The target is a Chloroflexota protein containing a pyridoxamine 5'-phosphate oxidase N-terminal domain. Its site spans strands, helices and loops, with hydrophobic side chains flanked by charged ones. The binder is a 115-residue nanobody.

Target sequence: MISGCTGNRTGMTEEVRRFLQKPLIARLSTVDKDGYPHTVPVWFDLDGDDVIFISVRDTLKIGHIQANPKGSVSIGGQNEDGGGYLIKGQLSIEEDPGDVWMKRLIYRYESGADAERDVASWAELDIVLIRLRPSRIVKVA

Starting nanobody: QLQLVESGGGLVQAGGSMRLSCAASRNIRSFEVGWHRQAPGKQRELVAKIKRESTDYADSVKGRFTISRDNTKNTVYLQMNSLKVEDTAVYYCAAGVFAGAFEYWGQGTQVTVSS

A model of the two together, with the target as the first chain:
């Protein structure tokens, strides 16, 4: 099998994957009912080649995704980040049985007692996953 | 949708006190809540934030402002003492589940400190 992408269009290369190990605040854009981008800060992680986010179900972005699955995420891009990427693709909503991804993301961005308290308290929230399947990855920094 | 409504702003003389309220449309016990402000010609800045019992303040207001919450009323307060003309701004309540990620914002309330 021929490996390697000929560019940054859709490939989750090792370079991109290594950068995305940093727990940066991502900026997720969804398309609202009027066709405007709706951009909010979110935590992210990777599941294979996909980008995973968590969200409270009762938010605007979930309704946007259900109506229009096109979206993008911007990650990094400031000097101190050491890089930056724009990832475009299709968004979908998934359940998180056993709160596996919720806990993984909490411990990725928080530690110690803060993480443990959030694991307990977020069980009171209706948390769902957002999956971005990349169509194009562009290096922007 | 979580909605946030600020109240309590207005005109106050320098050296005075004022308390802002942020009423939430649902239980915000698990949310980080912050007060931000935007003075004329300046960028919006975080003033104070609270998550559970943990609070944090901007240096410019430390010792003068106190953030607190009443979870039974779904309300967060900002007590502002020893007000200065420099505190004149539109004050916004913001909330989010994820630390550092304020997704929900109120419409703001004007605070004007006159000398």
């Amino acid at each position: 099998m021929i490996s390697g992408c000929t560019g940054n269009r859709t490939g989750m290369t090792e370079e991109v994957r290594r950068f995305l190990q940093k727990p940066l605040i991502a900026r997720l854009s969804t398309v609202d009912k009027d066709g405007y981008p709706h951009t909010v800060p979110v935590w992210f992680d990777l599941d294979g080649d996909d980008v995973i986010f968590i969200s409270v179900r009762d938010t605007l972005k979930i309704g946007h995704i259900q109506a229009n699955p096109k979206g993008s995420v911007s990650i990094g891009g400031q000097n101190e980040d050491g890089g930056g990427y724009l990832i475009k693709g299709q968004l979908s909503i998934e359940e998180d049985p056993g709160d596996v991804w919720m806990k993984r993301l909490i411990y990725r961005y928080e530690s110690g007692a803060d993480a443990e308290r959030d694991v307990a308290s977020w069980a009171e929230l209706d948390i769902v996953l957002i999956r971005l399947r990349p169509s194009r990855i562009v290096k922007v920094a | 949708q979580l909605q946030l409504v600020e109240s309590g702003g207005g005109l106050v003389q320098a050296g005075g006190s004022m308390r802002l309220s942020c009423a939430a449309s649902r239980n915000i016990r698990s949310f980080e809540v912050g007060w931000h402000r935007q003075a004329p010609g300046k960028q919006r800045e975080l003033v104070a934030k609270i998550k559970r019992e943990s609070t944090d303040y901007a240096d410019s207001v430390k010792g003068r402002f106190t953030i607190s919450r009443d979870n039974t009323k779904n309300t967060v307060y900002l007590q502002m003492n020893s007000l200065k003309v420099e505190d004149t701004a539109v004050y916004y309540c913001a909330a989010g589940v994820f630390a550092g990620a304020f997704e929900y914002w109120g419409q703001g309330t004007q605070v004007t400190v006159s000398s």

All structures and binding effects described here are computed, not measured. Residues are numbered sequentially along each chain, with no antibody numbering scheme.

At the start, the binder's CDR3 loop sets Val97, Phe98, Ala101 and Glu103 against the target. CDR2 contributes Lys51 and Arg52, CDR1 contributes Arg26 and Ser30, and framework Gln1 also makes contact. Each step edits the best design so far and is compared with it.

## Step 1: Ser54→Arg

Is the Ser54→Arg variant worse at binding than the starting design?

Result: No, it is predicted to be equivalent. Ser54 in CDR2 has no stable partner, whereas arginine forms a salt bridge with target Asp114. Meanwhile, binder Gln1 shifts its packing and Arg26 loses its bridge to target Asp58, which may cancel the gain. Ser54 stays.

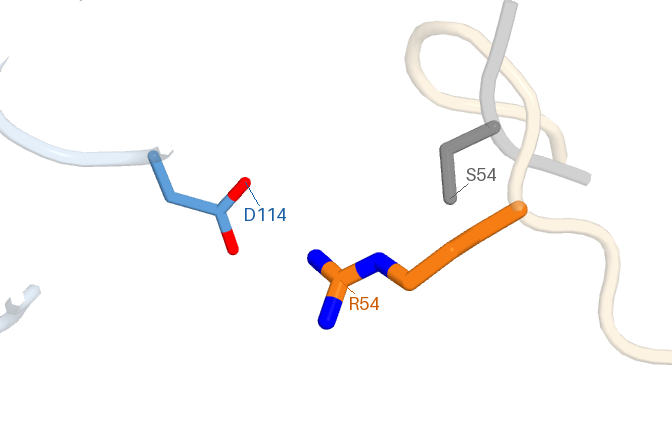
Ser54→Arg beside target Asp114, with the old side chain in gray, the new one in orange and the target in blue. Here and below, any dashes link polar atoms that lie close in one sampled model; the description keeps to bonds found in a majority of the models.

## Step 2: Phe102→Tyr

Briefly, what does Phe102→Tyr do to binding?

Result: It has little predicted effect. Either ring at this CDR3 position only grazes target Pro41, and the added hydroxyl finds no partner. Phe102 stays.

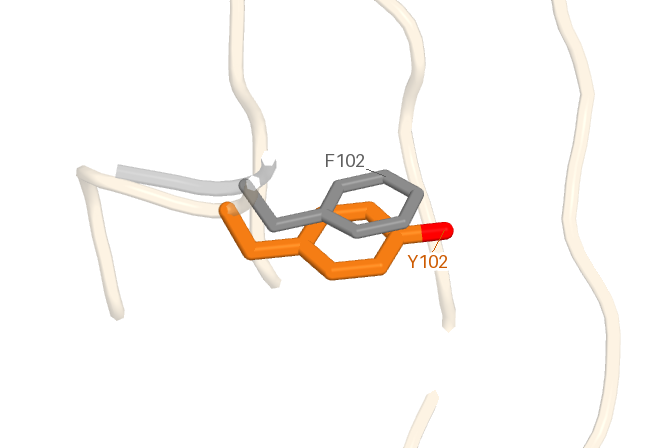
Phe102→Tyr, with no target residue near enough to be drawn.

## Step 3: Glu103→Asp

Can you predict how Glu103→Asp affects complex formation?

Result: Complex formation is predicted to be disfavoured. Glu103 in CDR3 rests on target Val40 and forms a salt bridge with Lys61. Aspartate keeps the charge but is one carbon shorter, so reach may matter, although the variant cannot be placed reliably on the target. Glu103 stays.

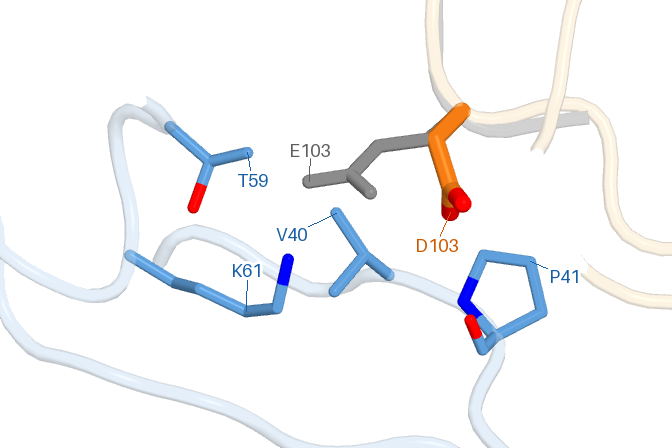
Glu103→Asp overlaid on the earlier pose, with target Val40, Pro41, Thr59 and Lys61.

## Step 4: Glu103→Leu

Would you keep the Glu103→Leu variant or drop it?

Result: Drop it; predicted binding suffers. Leucine could in principle cover target Val40, but it cannot pair with Lys61. The modelled complex is uncertain, so blaming the missing charge is an inference.

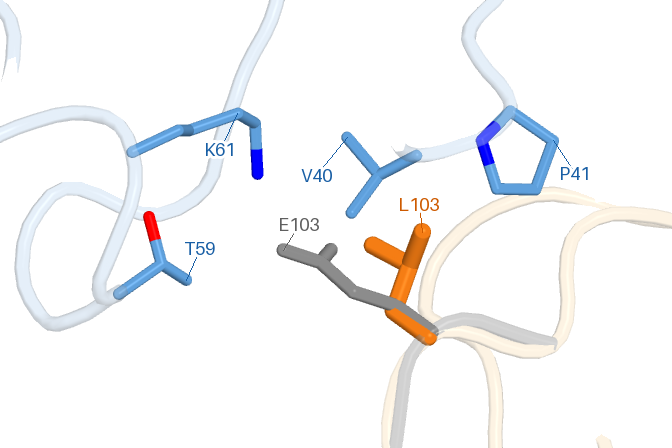
Glu103→Leu overlaid on the earlier pose, with target Val40, Pro41, Thr59 and Lys61.

## Step 5: Glu103→Tyr

Is the Glu103→Tyr variant worse at binding than the best design so far?

Result: Yes, it is predicted to be worse. Tyrosine offers length and a hydroxyl, but it is bulky and has no negative charge for target Lys61. No dependable binding arrangement emerges, and Glu103 stays.

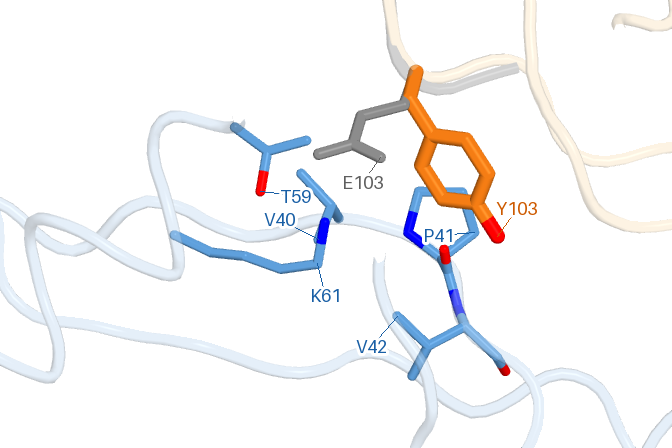
Glu103→Tyr overlaid on the earlier pose, with target Val40, Pro41, Val42, Thr59 and Lys61.

## Step 6: Val97→Tyr

In short, what does Val97→Tyr do to binding?

Result: Predicted binding is about the same. Val97 in CDR3 sits against target Val56, Trp122 and Leu125. Tyrosine keeps Val56 and Leu125 but gives up Trp122, so its extra bulk brings no evident benefit. The edit is not carried forward.

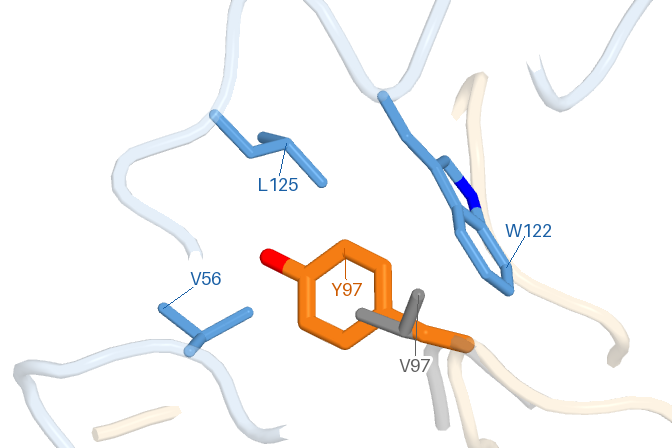
Val97→Tyr with target Val56, Trp122 and Leu125.

## Step 7: Val97→Ile

What do you predict for complex formation with Val97→Ile?

Result: Complex formation is predicted to be strongly favoured, and Ile97 is carried forward. Isoleucine retains target Val56 and Trp122, though not Leu125. Elsewhere, binder Ser30 gains a hydrogen bond to the backbone of target Ser121, and binder Phe98 now meets target Val42. Adding one carbon while keeping valine's branched shape may seat the surrounding loops better.

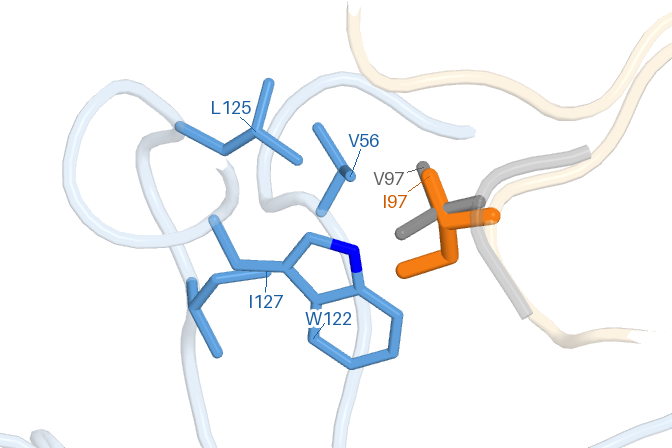
Val97→Ile with target Val56, Trp122, Leu125 and Ile127.

## Step 8: Phe98→Ile

Would you keep the Phe98→Ile variant or drop it?

Result: Drop it; binding is expected to weaken. Phe98 in CDR3 lies among target Val42, Trp43, Ile54 and Trp122. Isoleucine reaches only Val42 and Trp43, suggesting that it is too small to span this hydrophobic patch. Binder Lys51 also loses its salt bridge to target Glu110.

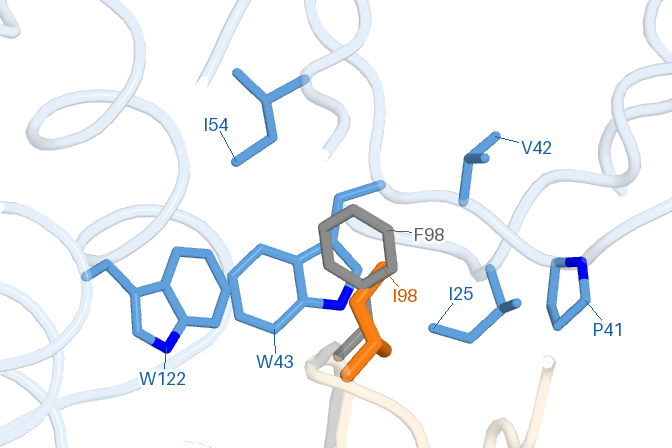
Phe98→Ile with target Ile25, Pro41, Val42, Trp43, Ile54 and Trp122.

## Step 9: Arg29→Leu

Is the Arg29→Leu variant worse at binding than the best design so far?

Result: No, it is computed to be equivalent. This CDR1 position trades a salt bridge with target Glu124 for packing against Arg117. Binder Arg26 picks up target Glu124 and Leu125, and binder Ser30 moves its hydrogen bond from target Ser121 to Asp118, while binder Arg52 and Glu103 lose some packing. Gains and losses appear to balance, and Arg29 stays.

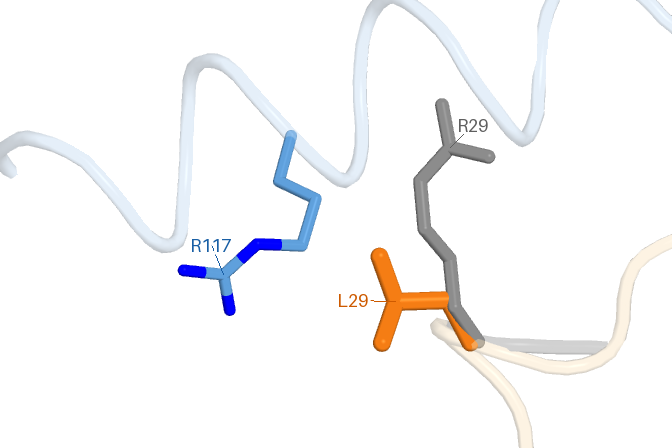
Arg29→Leu near target Arg117, with the old binder overlaid on the new pose.

## Step 10: Phe102→Pro

Briefly, what does Phe102→Pro do to binding?

Result: It severely impairs predicted binding. Phe102 hardly reaches target Pro41, yet the proline variant has no reliable placement, so direct contacts do not explain the loss. Proline may distort the CDR3 backbone, or the loop may need the ring that phenylalanine and tyrosine share. Phe102 stays.

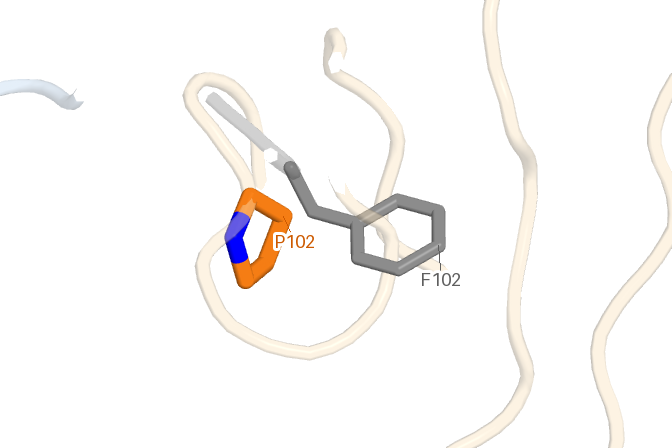
Phe102→Pro, with no target residue near enough to be drawn.

## Step 11: Phe98→Leu

Can you predict how Phe98→Leu affects complex formation?

Result: Complex formation is predicted to be disfavoured. Leucine holds target Val42, Trp43 and Trp122 but, like isoleucine, misses Ile54. Binder Ser30 also loses its hydrogen bond to target Ser121, and binder Glu103 leaves target Val40. The aromatic ring seems to fill this patch better than either branched chain, and Phe98 stays.

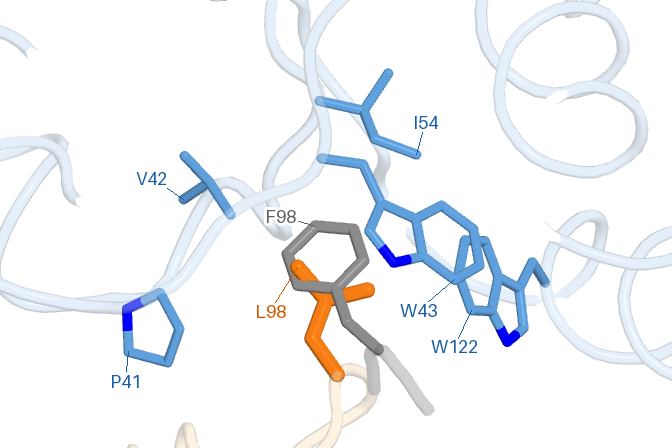
Phe98→Leu with target Pro41, Val42, Trp43, Ile54 and Trp122.

## Step 12: Glu103→Tyr with Ile97

With Ile97 in place, would you keep Glu103→Tyr or drop it?

Result: Drop it; predicted binding suffers greatly. Replacing the glutamate that engages target Val40 and Lys61 again leaves the complex poorly defined. Ile97 apparently cannot compensate.

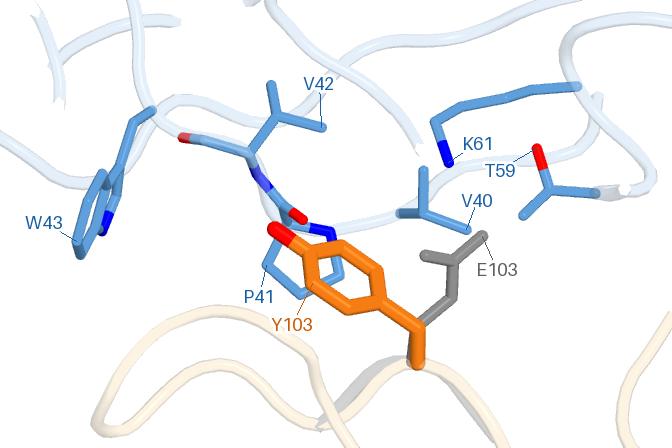
Glu103→Tyr overlaid on the earlier pose, with target Val40, Pro41, Val42, Trp43, Thr59 and Lys61.

## Step 13: Ala101→Leu

Is the Ala101→Leu variant worse at binding than the best design so far?

Result: No, it is predicted to be better, and Leu101 is carried forward with Ile97. Ala101 in CDR3 touches only target Pro41. Leucine keeps that contact and extends to target Ile25, probably burying hydrophobic surface that a methyl group cannot reach.

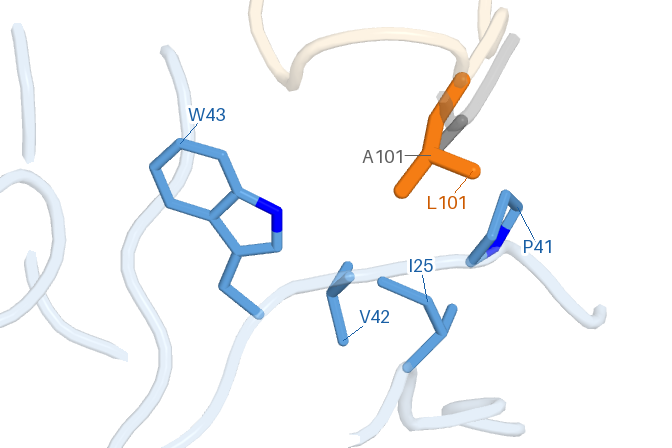
Ala101→Leu with target Ile25, Pro41, Val42 and Trp43.

## Step 14: Leu101→Phe

In short, what does Leu101→Phe do to binding?

Result: It impairs predicted binding. Both side chains meet target Ile25 and Pro41, so the contacts leave the difference unexplained. A larger, flat ring may fit less comfortably here. Leu101 stays.

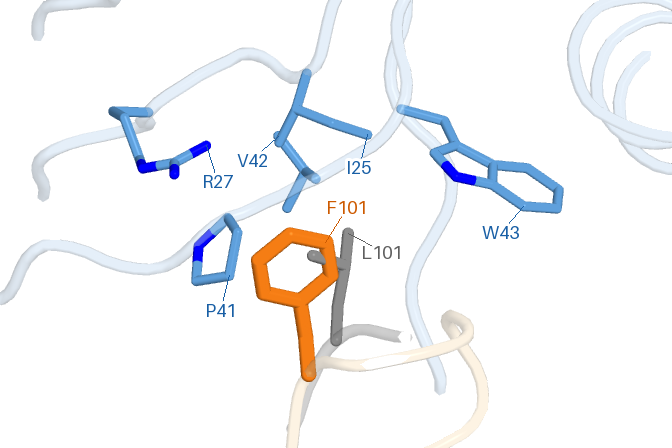
Leu101→Phe with target Ile25, Arg27, Pro41, Val42 and Trp43.

## Step 15: Ser30→Ala

What do you predict for complex formation with Ser30→Ala?

Result: The edit is predicted to leave it essentially unaffected. Alanine in CDR1 loses the hydrogen bond to the backbone of target Ser121 but still lies against Ser121 and Leu125. That bond seems to add little, perhaps because water can satisfy the same groups. Ser30 stays.

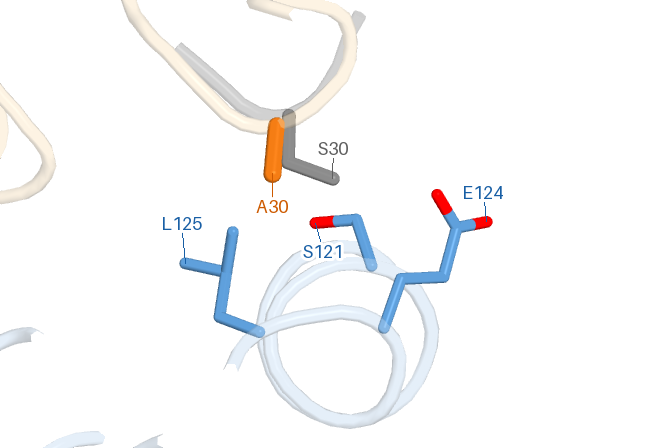
Ser30→Ala with target Ser121, Glu124 and Leu125.

## Step 16: Ile97→Phe

Would you keep the Ile97→Phe variant or drop it?

Result: Drop it; modelled binding falls sharply. Phenylalanine adds target Ile54, Leu125 and Ile127 to Val56 and Trp122, but binder Ser30 loses both its hydrogen bond and its packing with target Ser121. Since that bond alone appears dispensable, the ring may be disturbing how the binder sits overall. This fits step 6, where tyrosine only matches valine, itself far behind isoleucine.

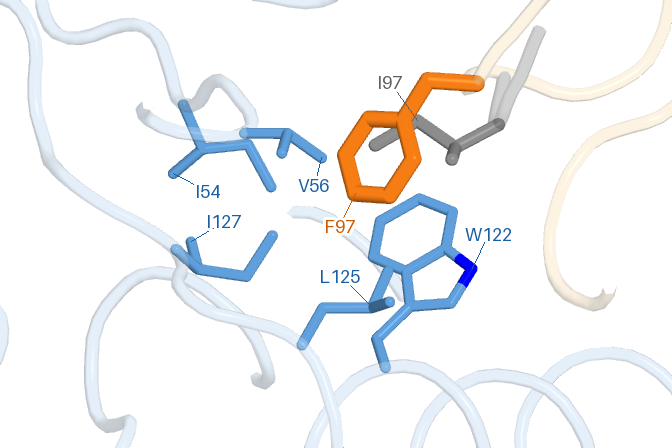
Ile97→Phe with target Ile54, Val56, Trp122, Leu125 and Ile127.

## Step 17: Arg52→Tyr

Is the Arg52→Tyr variant worse at binding than the best design so far?

Result: No, it is predicted to be better, and Tyr52 is carried forward. Arg52 in CDR2 forms a salt bridge with target Asp118 but also presses against the like-charged Arg117. Tyrosine rests on Arg117 and Ser121 and hydrogen-bonds to Asp118 and Ser121. Binder Glu53 gains a salt bridge with target Arg117, while binder Ser30 loses its packing against target Ser121. Relief of repulsion and the new polar contacts probably outweigh the losses.

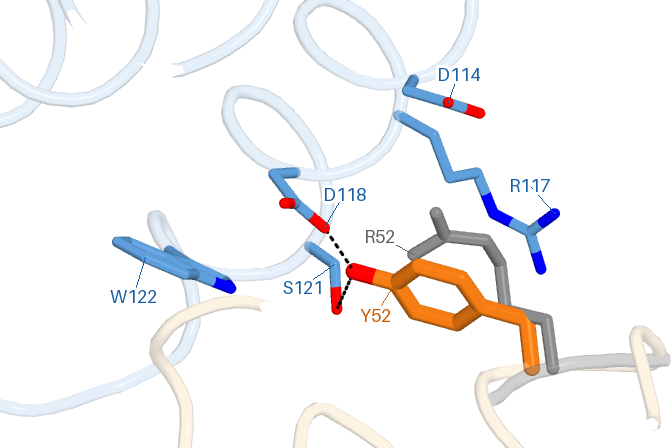
Arg52→Tyr with target Asp114, Arg117, Asp118, Ser121 and Trp122.

## What the target wants

The best design overall is Arg52→Tyr/Val97→Ile/Ala101→Leu. It is predicted to bind far better than the starting nanobody, with a confidently modelled interface.

Final nanobody: QLQLVESGGGLVQAGGSMRLSCAASRNIRSFEVGWHRQAPGKQRELVAKIKYESTDYADSVKGRFTISRDNTKNTVYLQMNSLKVEDTAVYYCAAGIFAGLFEYWGQGTQVTVSS

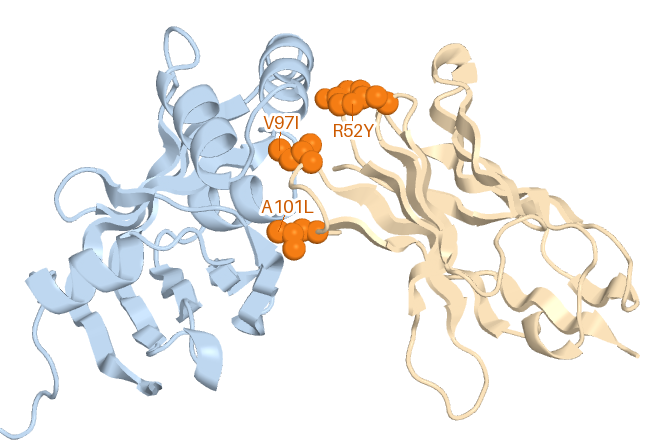
The whole final complex, with the target pale blue, the binder pale orange and the side chains that differ from the start as orange spheres.

The predictions favour a CDR3 whose hydrophobic side chains are matched in shape to their patches. That means isoleucine at 97 against target Val56 and Trp122, phenylalanine at 98 across Val42, Trp43, Ile54 and Trp122, and leucine at 101 over Ile25 and Pro41. They also favour glutamate at 103, which appears to supply both the charge and the reach for target Lys61.

In CDR2, they favour neutral, hydrogen-bonding tyrosine at 52. Beside it, binder Lys51 pairs with target Glu110 and Asp118, and binder Glu53 with target Arg117, although no edit tests these two neighbours. Binder positions 29, 30 and 54 tolerate the replacements tried, without gain.

The predictions argue against replacing binder Glu103, shrinking Phe98, choosing aromatic rings at 97 or 101, putting proline at 102, or leaving a positive charge at 52 beside target Arg117. Overall, they favour a good fit over simply touching more of the target.